# Designing a minibinder against the Mastrevirus replication-associated protein

How does a small helical protein grip a surface where hydrocarbon side chains, aromatic rings, charges and bare backbone lie close together? Every group it covers must give up contact with water and needs a suitable partner in return. That is the problem posed by this site on the Mastrevirus replication-associated protein, which is built from strands, loops and part of a helix.

The target sequence is: MDGRGNQDERRPGTRIPSLYICGPTRTGKTTWARSLGRHNYWNGTIDFTTYDEHATYNVIDDIPFKFVPLWKQLIGCQSDFTVNPKYGKKKKIKGGIPSIILCNSDEDWMNSMSGQQKDYFEANCVTHYMYDGETFFARESSSH

The starting binder, 64 residues long, is: MTKKELAELAEEVMASFPEDEPIYILLERMKRQIETNPFDGGDGNKVPFPDFKFYLQGIRESLQ

All the structures and outcomes here come from computation, and none is measured in an experiment. Each mutant is compared with the baseline, meaning the best design so far, and replacements are always in the binder.

1. What happens when Phe52Leu trades an aromatic ring for a branched chain in the binder's third helix? Predicted affinity increases. Both side chains rest against Trp32, in a helix of the target, so the contacts alone do not explain the gain. Leucine may simply fit more comfortably beside the large indole ring. Phe52Leu is carried forward.

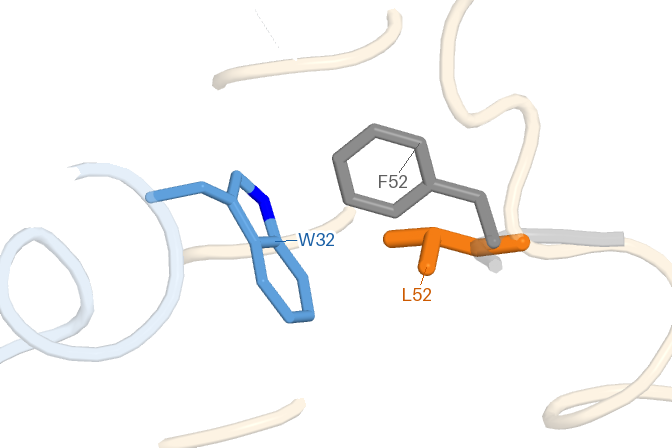
Phe52Leu is shown with target Trp32, with the old side chain gray, the new one orange and the target residue blue. Throughout, dashed lines are the polar contacts of just the one model drawn; a bond that most other predictions lack is treated as absent in the text.

2. How does the binder fare with Phe17Met in a loop, plus Phe49Tyr and Leu63Thr in the third helix? Predicted affinity is far lower. In the baseline, binder Phe17 lies against target Ile16, binder Leu63 meets target Thr14, and binder Phe49 only grazes target Thr135. The mutant cannot be placed on the target with confidence, so its contacts are unknown, and no single replacement can take the blame. The baseline stands.

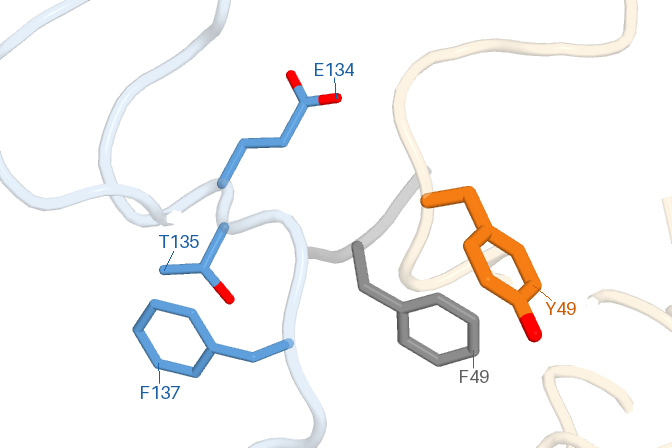
Phe49Tyr is shown with target Glu134, Thr135 and Phe137, with the mutant laid onto the earlier design's pose.

3. What does Tyr55Met, a change from ring to flexible chain in the third helix, do? It is expected to reduce affinity sharply. Binder Tyr55 hydrogen-bonds to the backbone of target Pro17 while nestling against target Pro17, Leu19 and Val126. Methionine keeps the Leu19 contact but otherwise meets target Ile21 and Trp32, and the binder shifts. The likely lesson is that hydrophobic contact alone cannot stand in for a ring that also donates a hydrogen bond. Tyrosine stays.

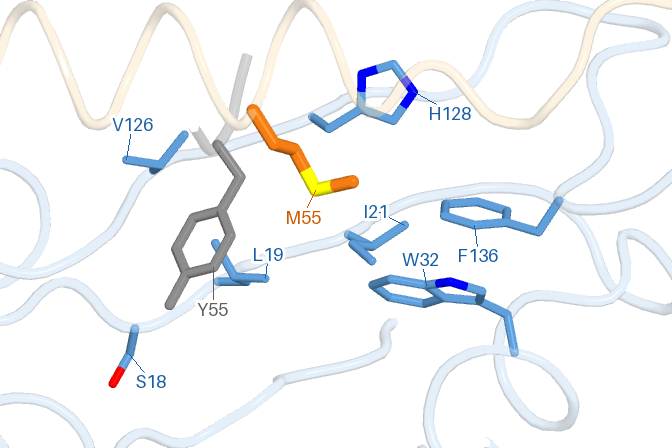
Tyr55Met is shown with target Ser18, Leu19, Ile21, Trp32, Val126, His128 and Phe136.

4. And what of Met30Leu, which exchanges one hydrophobic residue for another in the second helix? Predicted affinity decreases greatly. Binder Met30 touches both Trp32 and Leu36 of the target, whereas leucine reaches only Leu36, and the binder changes position. Methionine's longer, unbranched chain probably spans a distance that leucine cannot, a reminder that similar greasiness does not mean similar shape. The baseline keeps Met30.

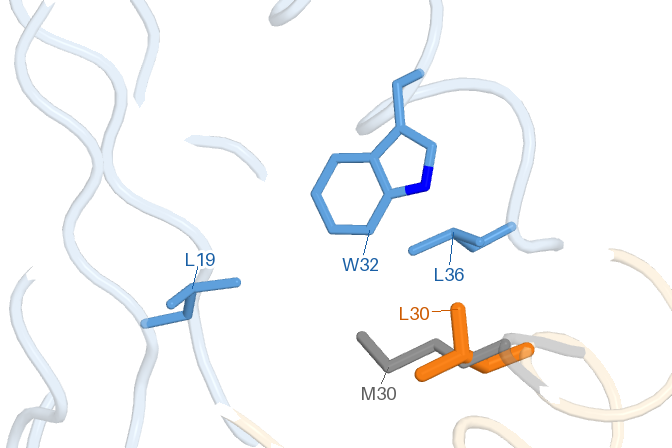
Met30Leu is shown with target Leu19, Trp32 and Leu36.

5. What follows when Asp51Val removes a negative charge from the third helix? Predicted affinity is far higher. The baseline's aspartate has no lasting partner, but with the binder repositioned, valine sits among target Leu19, Ile21 and His128 on the strands, along with target Trp32 and Phe136. This largely nonpolar patch plausibly welcomes a small hydrocarbon, whereas a carboxylate would be costly to strip of water. Elsewhere, binder Arg29 gains a hydrogen bond to the backbone of target Ser35 and binder Phe54 meets target Tyr131, while binder Pro50 leaves target Phe136. Asp51Val joins Phe52Leu in the baseline.

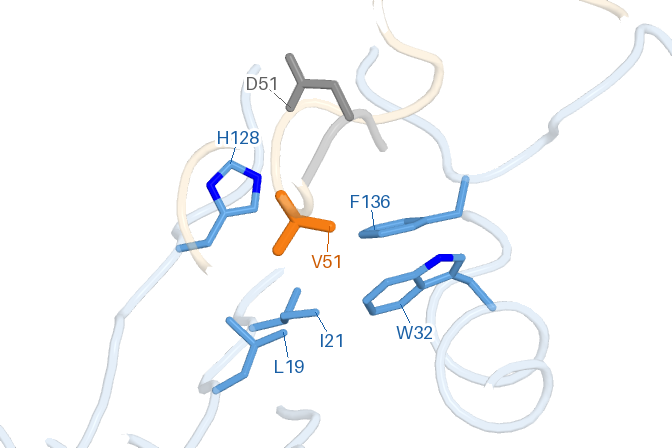
Asp51Val is shown with target Leu19, Ile21, Trp32, His128 and Phe136, with the old binder laid onto the new pose.

6. How does a larger ring in the third helix, Tyr55Trp, compare? Predicted affinity is about the same. Tryptophan preserves the hydrogen bond to the backbone of target Pro17 and the contact with target Leu19, while its other packing moves to target Pro98 and Ile100. Binder Arg29 loses its bond to target Ser35, and binder Met30 leaves target Leu36. Set beside the methionine mutant, this suggests that position 55 needs an aromatic hydrogen-bond donor, a role either ring can fill. The baseline retains tyrosine.

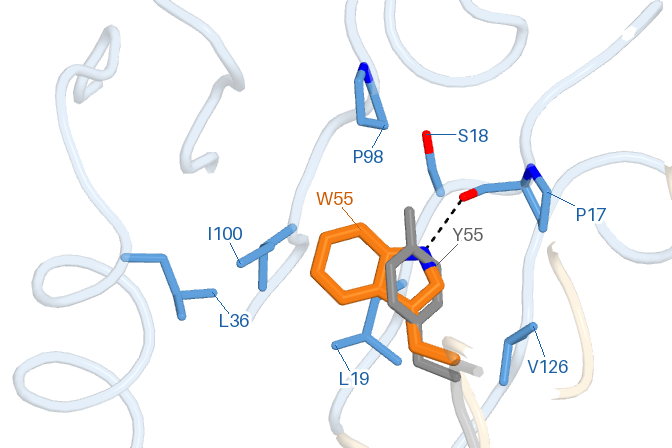
Tyr55Trp is shown with target Pro17, Ser18, Leu19, Leu36, Pro98, Ile100 and Val126.

7. What comes of combining Arg29Asn in the second helix, Phe39Arg in a loop and Tyr55Leu in the third helix? The set is expected to reduce affinity greatly. Binder Asn29 bonds to the target backbone at Leu36 instead of Ser35, and binder Arg39 gives up phenylalanine's contacts with target Ala138 and Arg139. Binder Leu55 loses the bond to target Pro17 and lies against target Leu19, Ile21 and Trp32 as the binder shifts. The resemblance to Tyr55Met makes position 55 a reasonable suspect, though this mutant does not isolate it. None of the three is kept.

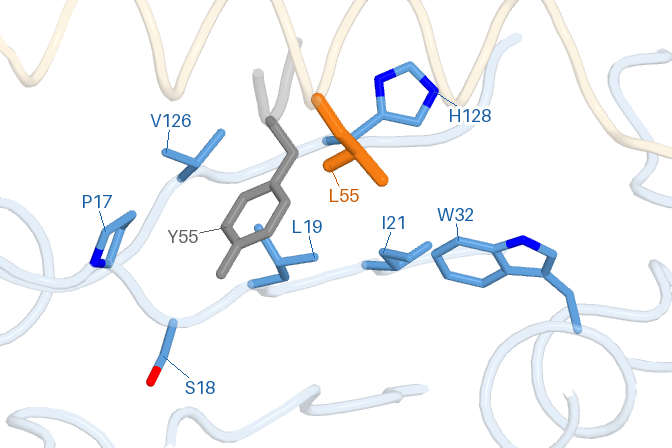
Tyr55Leu is shown with target Pro17, Ser18, Leu19, Ile21, Trp32, Val126 and His128.

8. Does Ser62Glu, near the end of the third helix, make a difference? Predicted affinity hardly moves. Serine hydrogen-bonds to the backbone of target Arg15, while glutamate only brushes target Thr14, Arg15, Pro17 and Ala123. The bond from binder Arg29 to target Ser35 also disappears. Such bonds may be worth little on balance, since water can often satisfy the same groups. Serine remains.

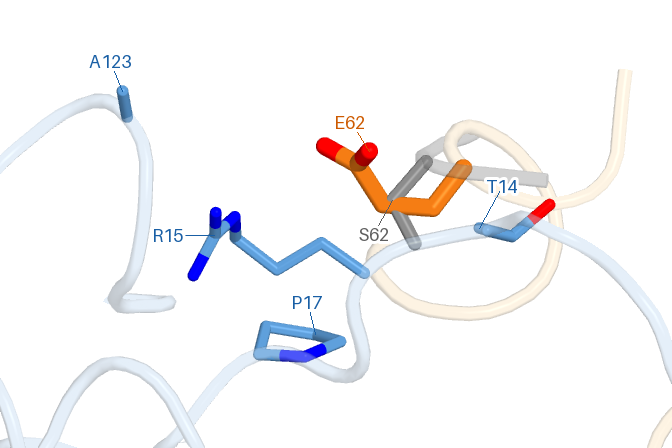
Ser62Glu is shown with target Thr14, Arg15, Pro17 and Ala123.

9. What is the effect of Arg29Leu in the second helix with Val51Pro and Gly58Pro in the third? Predicted affinity decreases steeply. Binder Leu29 still touches target Leu36 but cannot make arginine's hydrogen bond. Binder Pro51 loses valine's whole nonpolar patch and merely skims target Glu134, while binder Pro58 presses on target Val126, which glycine scarcely reaches. The binder shifts, and its Phe17 parts from target Ile16. Proline lacks the backbone NH that helices rely on, so distortion may add to the lost packing, but the causes cannot be separated. The baseline is unchanged.

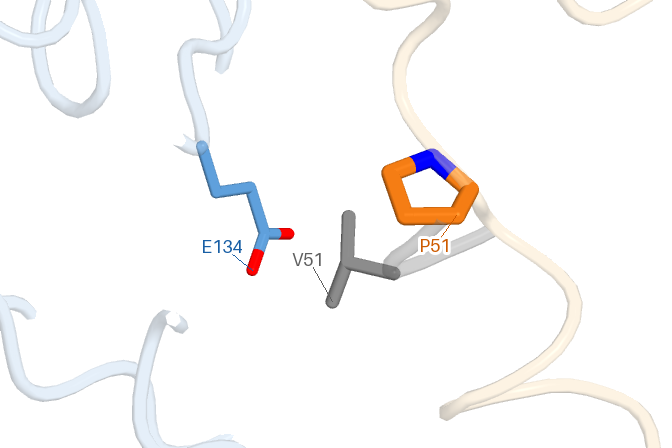
Val51Pro is shown with target Glu134, with the old binder laid onto the new pose.

10. How does the design respond to Phe39Met, in the loop between the second and third helices? Predicted affinity stays roughly level. Phenylalanine leans on target Ala138 and Arg139, whereas methionine finds no regular partner, and binder Arg29 again loses its bond to target Ser35. This contact between loops therefore seems to contribute little. The replacement is not carried forward.

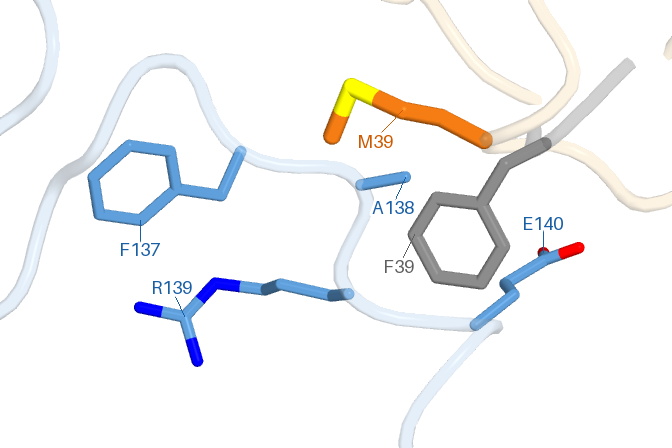
Phe39Met is shown with target Phe137, Ala138, Arg139 and Glu140.

11. What if Glu61Leu turns another acidic residue of the third helix into a hydrophobic one? There is no appreciable change in predicted affinity. Neither side chain engages the target consistently, although binder Tyr55 loses its contact with target Ser18. The comparison with Asp51Val suggests that a new hydrophobic group pays only where it has a surface to cover. The binder keeps Glu61.

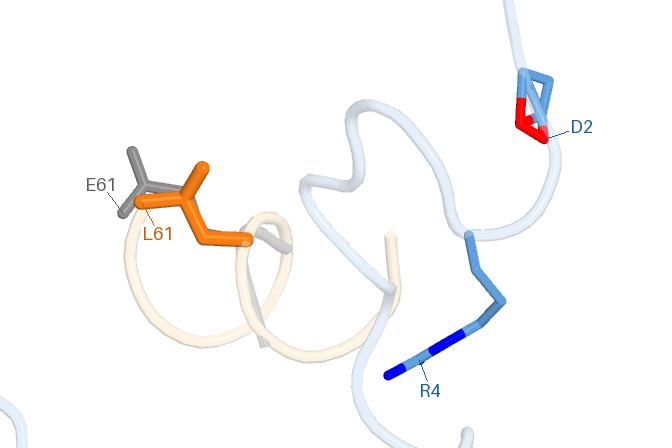
Glu61Leu is shown with target Asp2 and Arg4.

12. Where do Gly42Ala in a loop and Pro48Leu and Pro50Asn early in the third helix leave the design? Together they are expected to enhance affinity. Binder Leu48 settles against target Trp32 and Phe136, where proline makes no stable contact. Binder Ala42 just reaches target Arg139, and binder Asn50 exchanges proline's packing against target Tyr131 and Glu134 for a light touch on His128. As the binder shifts, its Asn45 bonds to the backbone of target Phe136 and its Val47 gains target Glu134 and Thr135. Meanwhile, binder Phe49, Val51 and Leu52 lose contact with target Phe136, Ile21 and Trp32, respectively. New packing and a backbone freed of two prolines may both help, but the credit belongs to the group. All three enter the baseline.

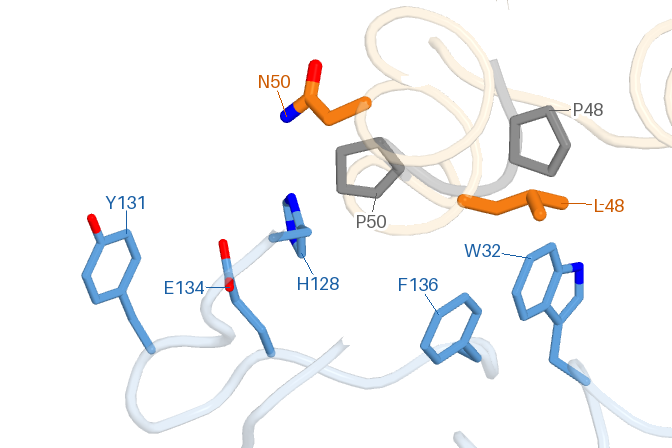
Pro50Asn and Pro48Leu are shown with target Trp32, His128, Tyr131, Glu134 and Phe136.

13. Does adding a hydroxyl to a loop residue, through Phe17Tyr, matter? Predicted affinity is essentially unchanged. Either ring lies against target Ile16, and tyrosine also reaches target Gly13. The shared ring presumably does the useful work, with little added by the extra contact. The binder retains Phe17.

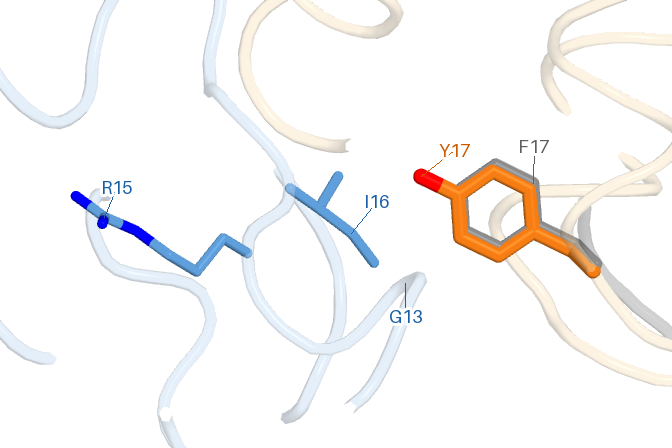
Phe17Tyr is shown with target Gly13, Arg15 and Ile16.

14. What does one more carbon do when Val47Leu is made early in the third helix? It leaves predicted affinity much as it is. Leucine keeps valine's contacts with target Met130, Glu134, Thr135 and Phe136 and adds target His128, while binder Gln33 picks up target Leu36. There appears to be room for either branched chain, and more contacts need not mean a better fit. Valine stays.

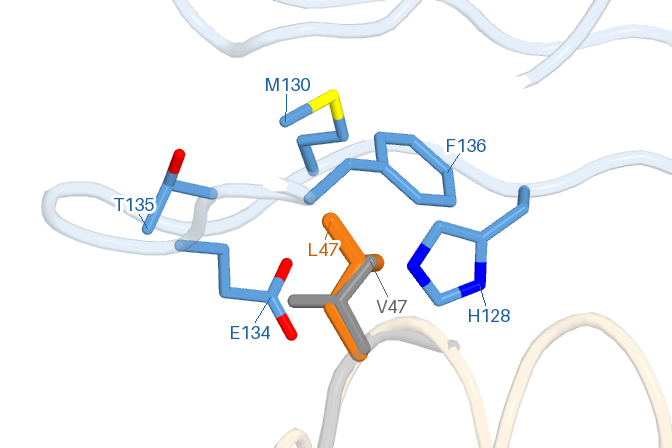
Val47Leu is shown with target His128, Met130, Glu134, Thr135 and Phe136.

15. And one carbon fewer, with Ile59Val farther along that helix? Predicted affinity holds about steady. Both residues rest on target Pro17, so isoleucine's extra carbon seems unnecessary for covering that small ring. The baseline keeps Ile59.

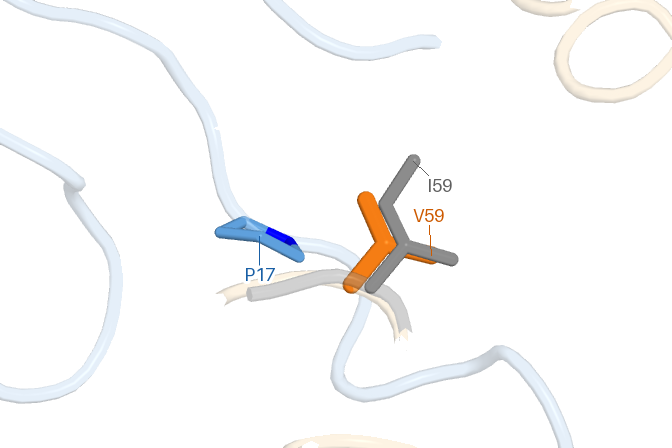
Ile59Val is shown with target Pro17.

16. How do Leu26Tyr in the second helix, Asp43Glu in a loop and Leu63Phe in the third helix act together? Predicted affinity is similar to the baseline's. Binder Tyr26 keeps target Tyr57 but trades target Leu36 for Ile16 and Pro98. At two previously unengaged positions, binder Glu43 grazes target residues 138 to 140 and binder Phe63 grazes target Ile16. Among other changes, binder Arg29 gains a bond to the backbone of target Leu36, binder Val51 leaves target Trp32, and binder Ser62 loses its bond to target Arg15. Gains and losses may cancel, or each may be small. These replacements are not kept.

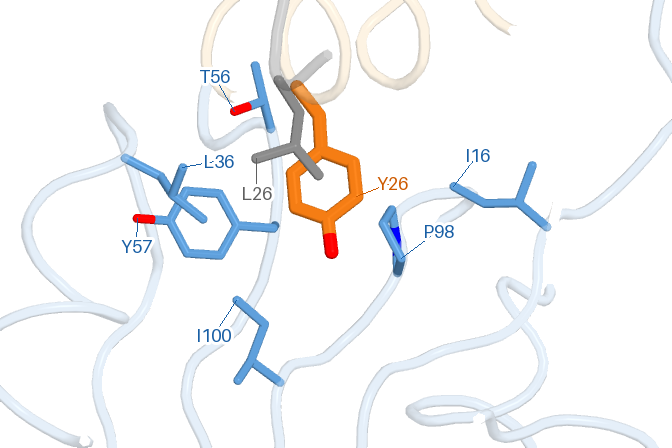
Leu26Tyr is shown with target Ile16, Leu36, Thr56, Tyr57, Pro98 and Ile100.

The best design of the series is mutant 12, which carries Gly42Ala, Pro48Leu, Pro50Asn, Asp51Val and Phe52Leu. Its predicted affinity is far higher than the starting binder's, and its interface is modelled with confidence.

Its sequence is: MTKKELAELAEEVMASFPEDEPIYILLERMKRQIETNPFDGADGNKVLFNVLKFYLQGIRESLQ

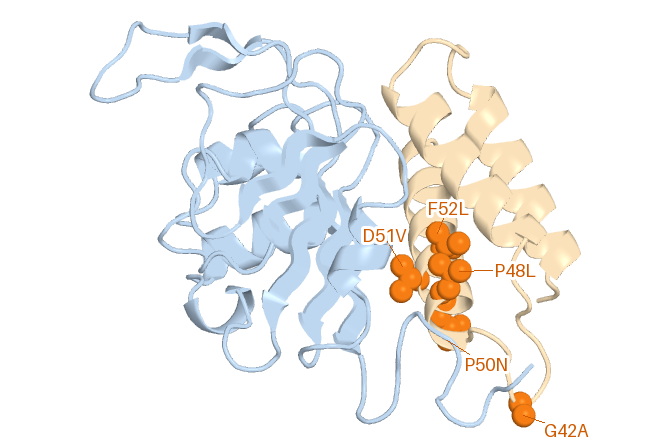
The whole final complex is shown with the target pale blue, the binder pale orange and the side chains that differ from the start as orange spheres.

What, then, does this target want? The predictions favor a third helix that lays hydrophobic side chains over target Leu19, Trp32, His128 and Phe136. On the binder, that means valine over aspartate at 51, leucine over phenylalanine at 52, and valine or leucine at 47. Binder Leu48 is favored as part of a set with Ala42 and Asn50. Position 55 does best with tyrosine or tryptophan, rings that can donate a hydrogen bond to the backbone of target Pro17. In the second helix, methionine is preferred to leucine at 30, beside target Leu36.

The predictions are more tolerant at binder positions 39, 59, 61 and 62, and accept phenylalanine or tyrosine at 17. They argue against an acid at 51, a non-aromatic chain at 55 and, less certainly, prolines introduced at 51 and 58.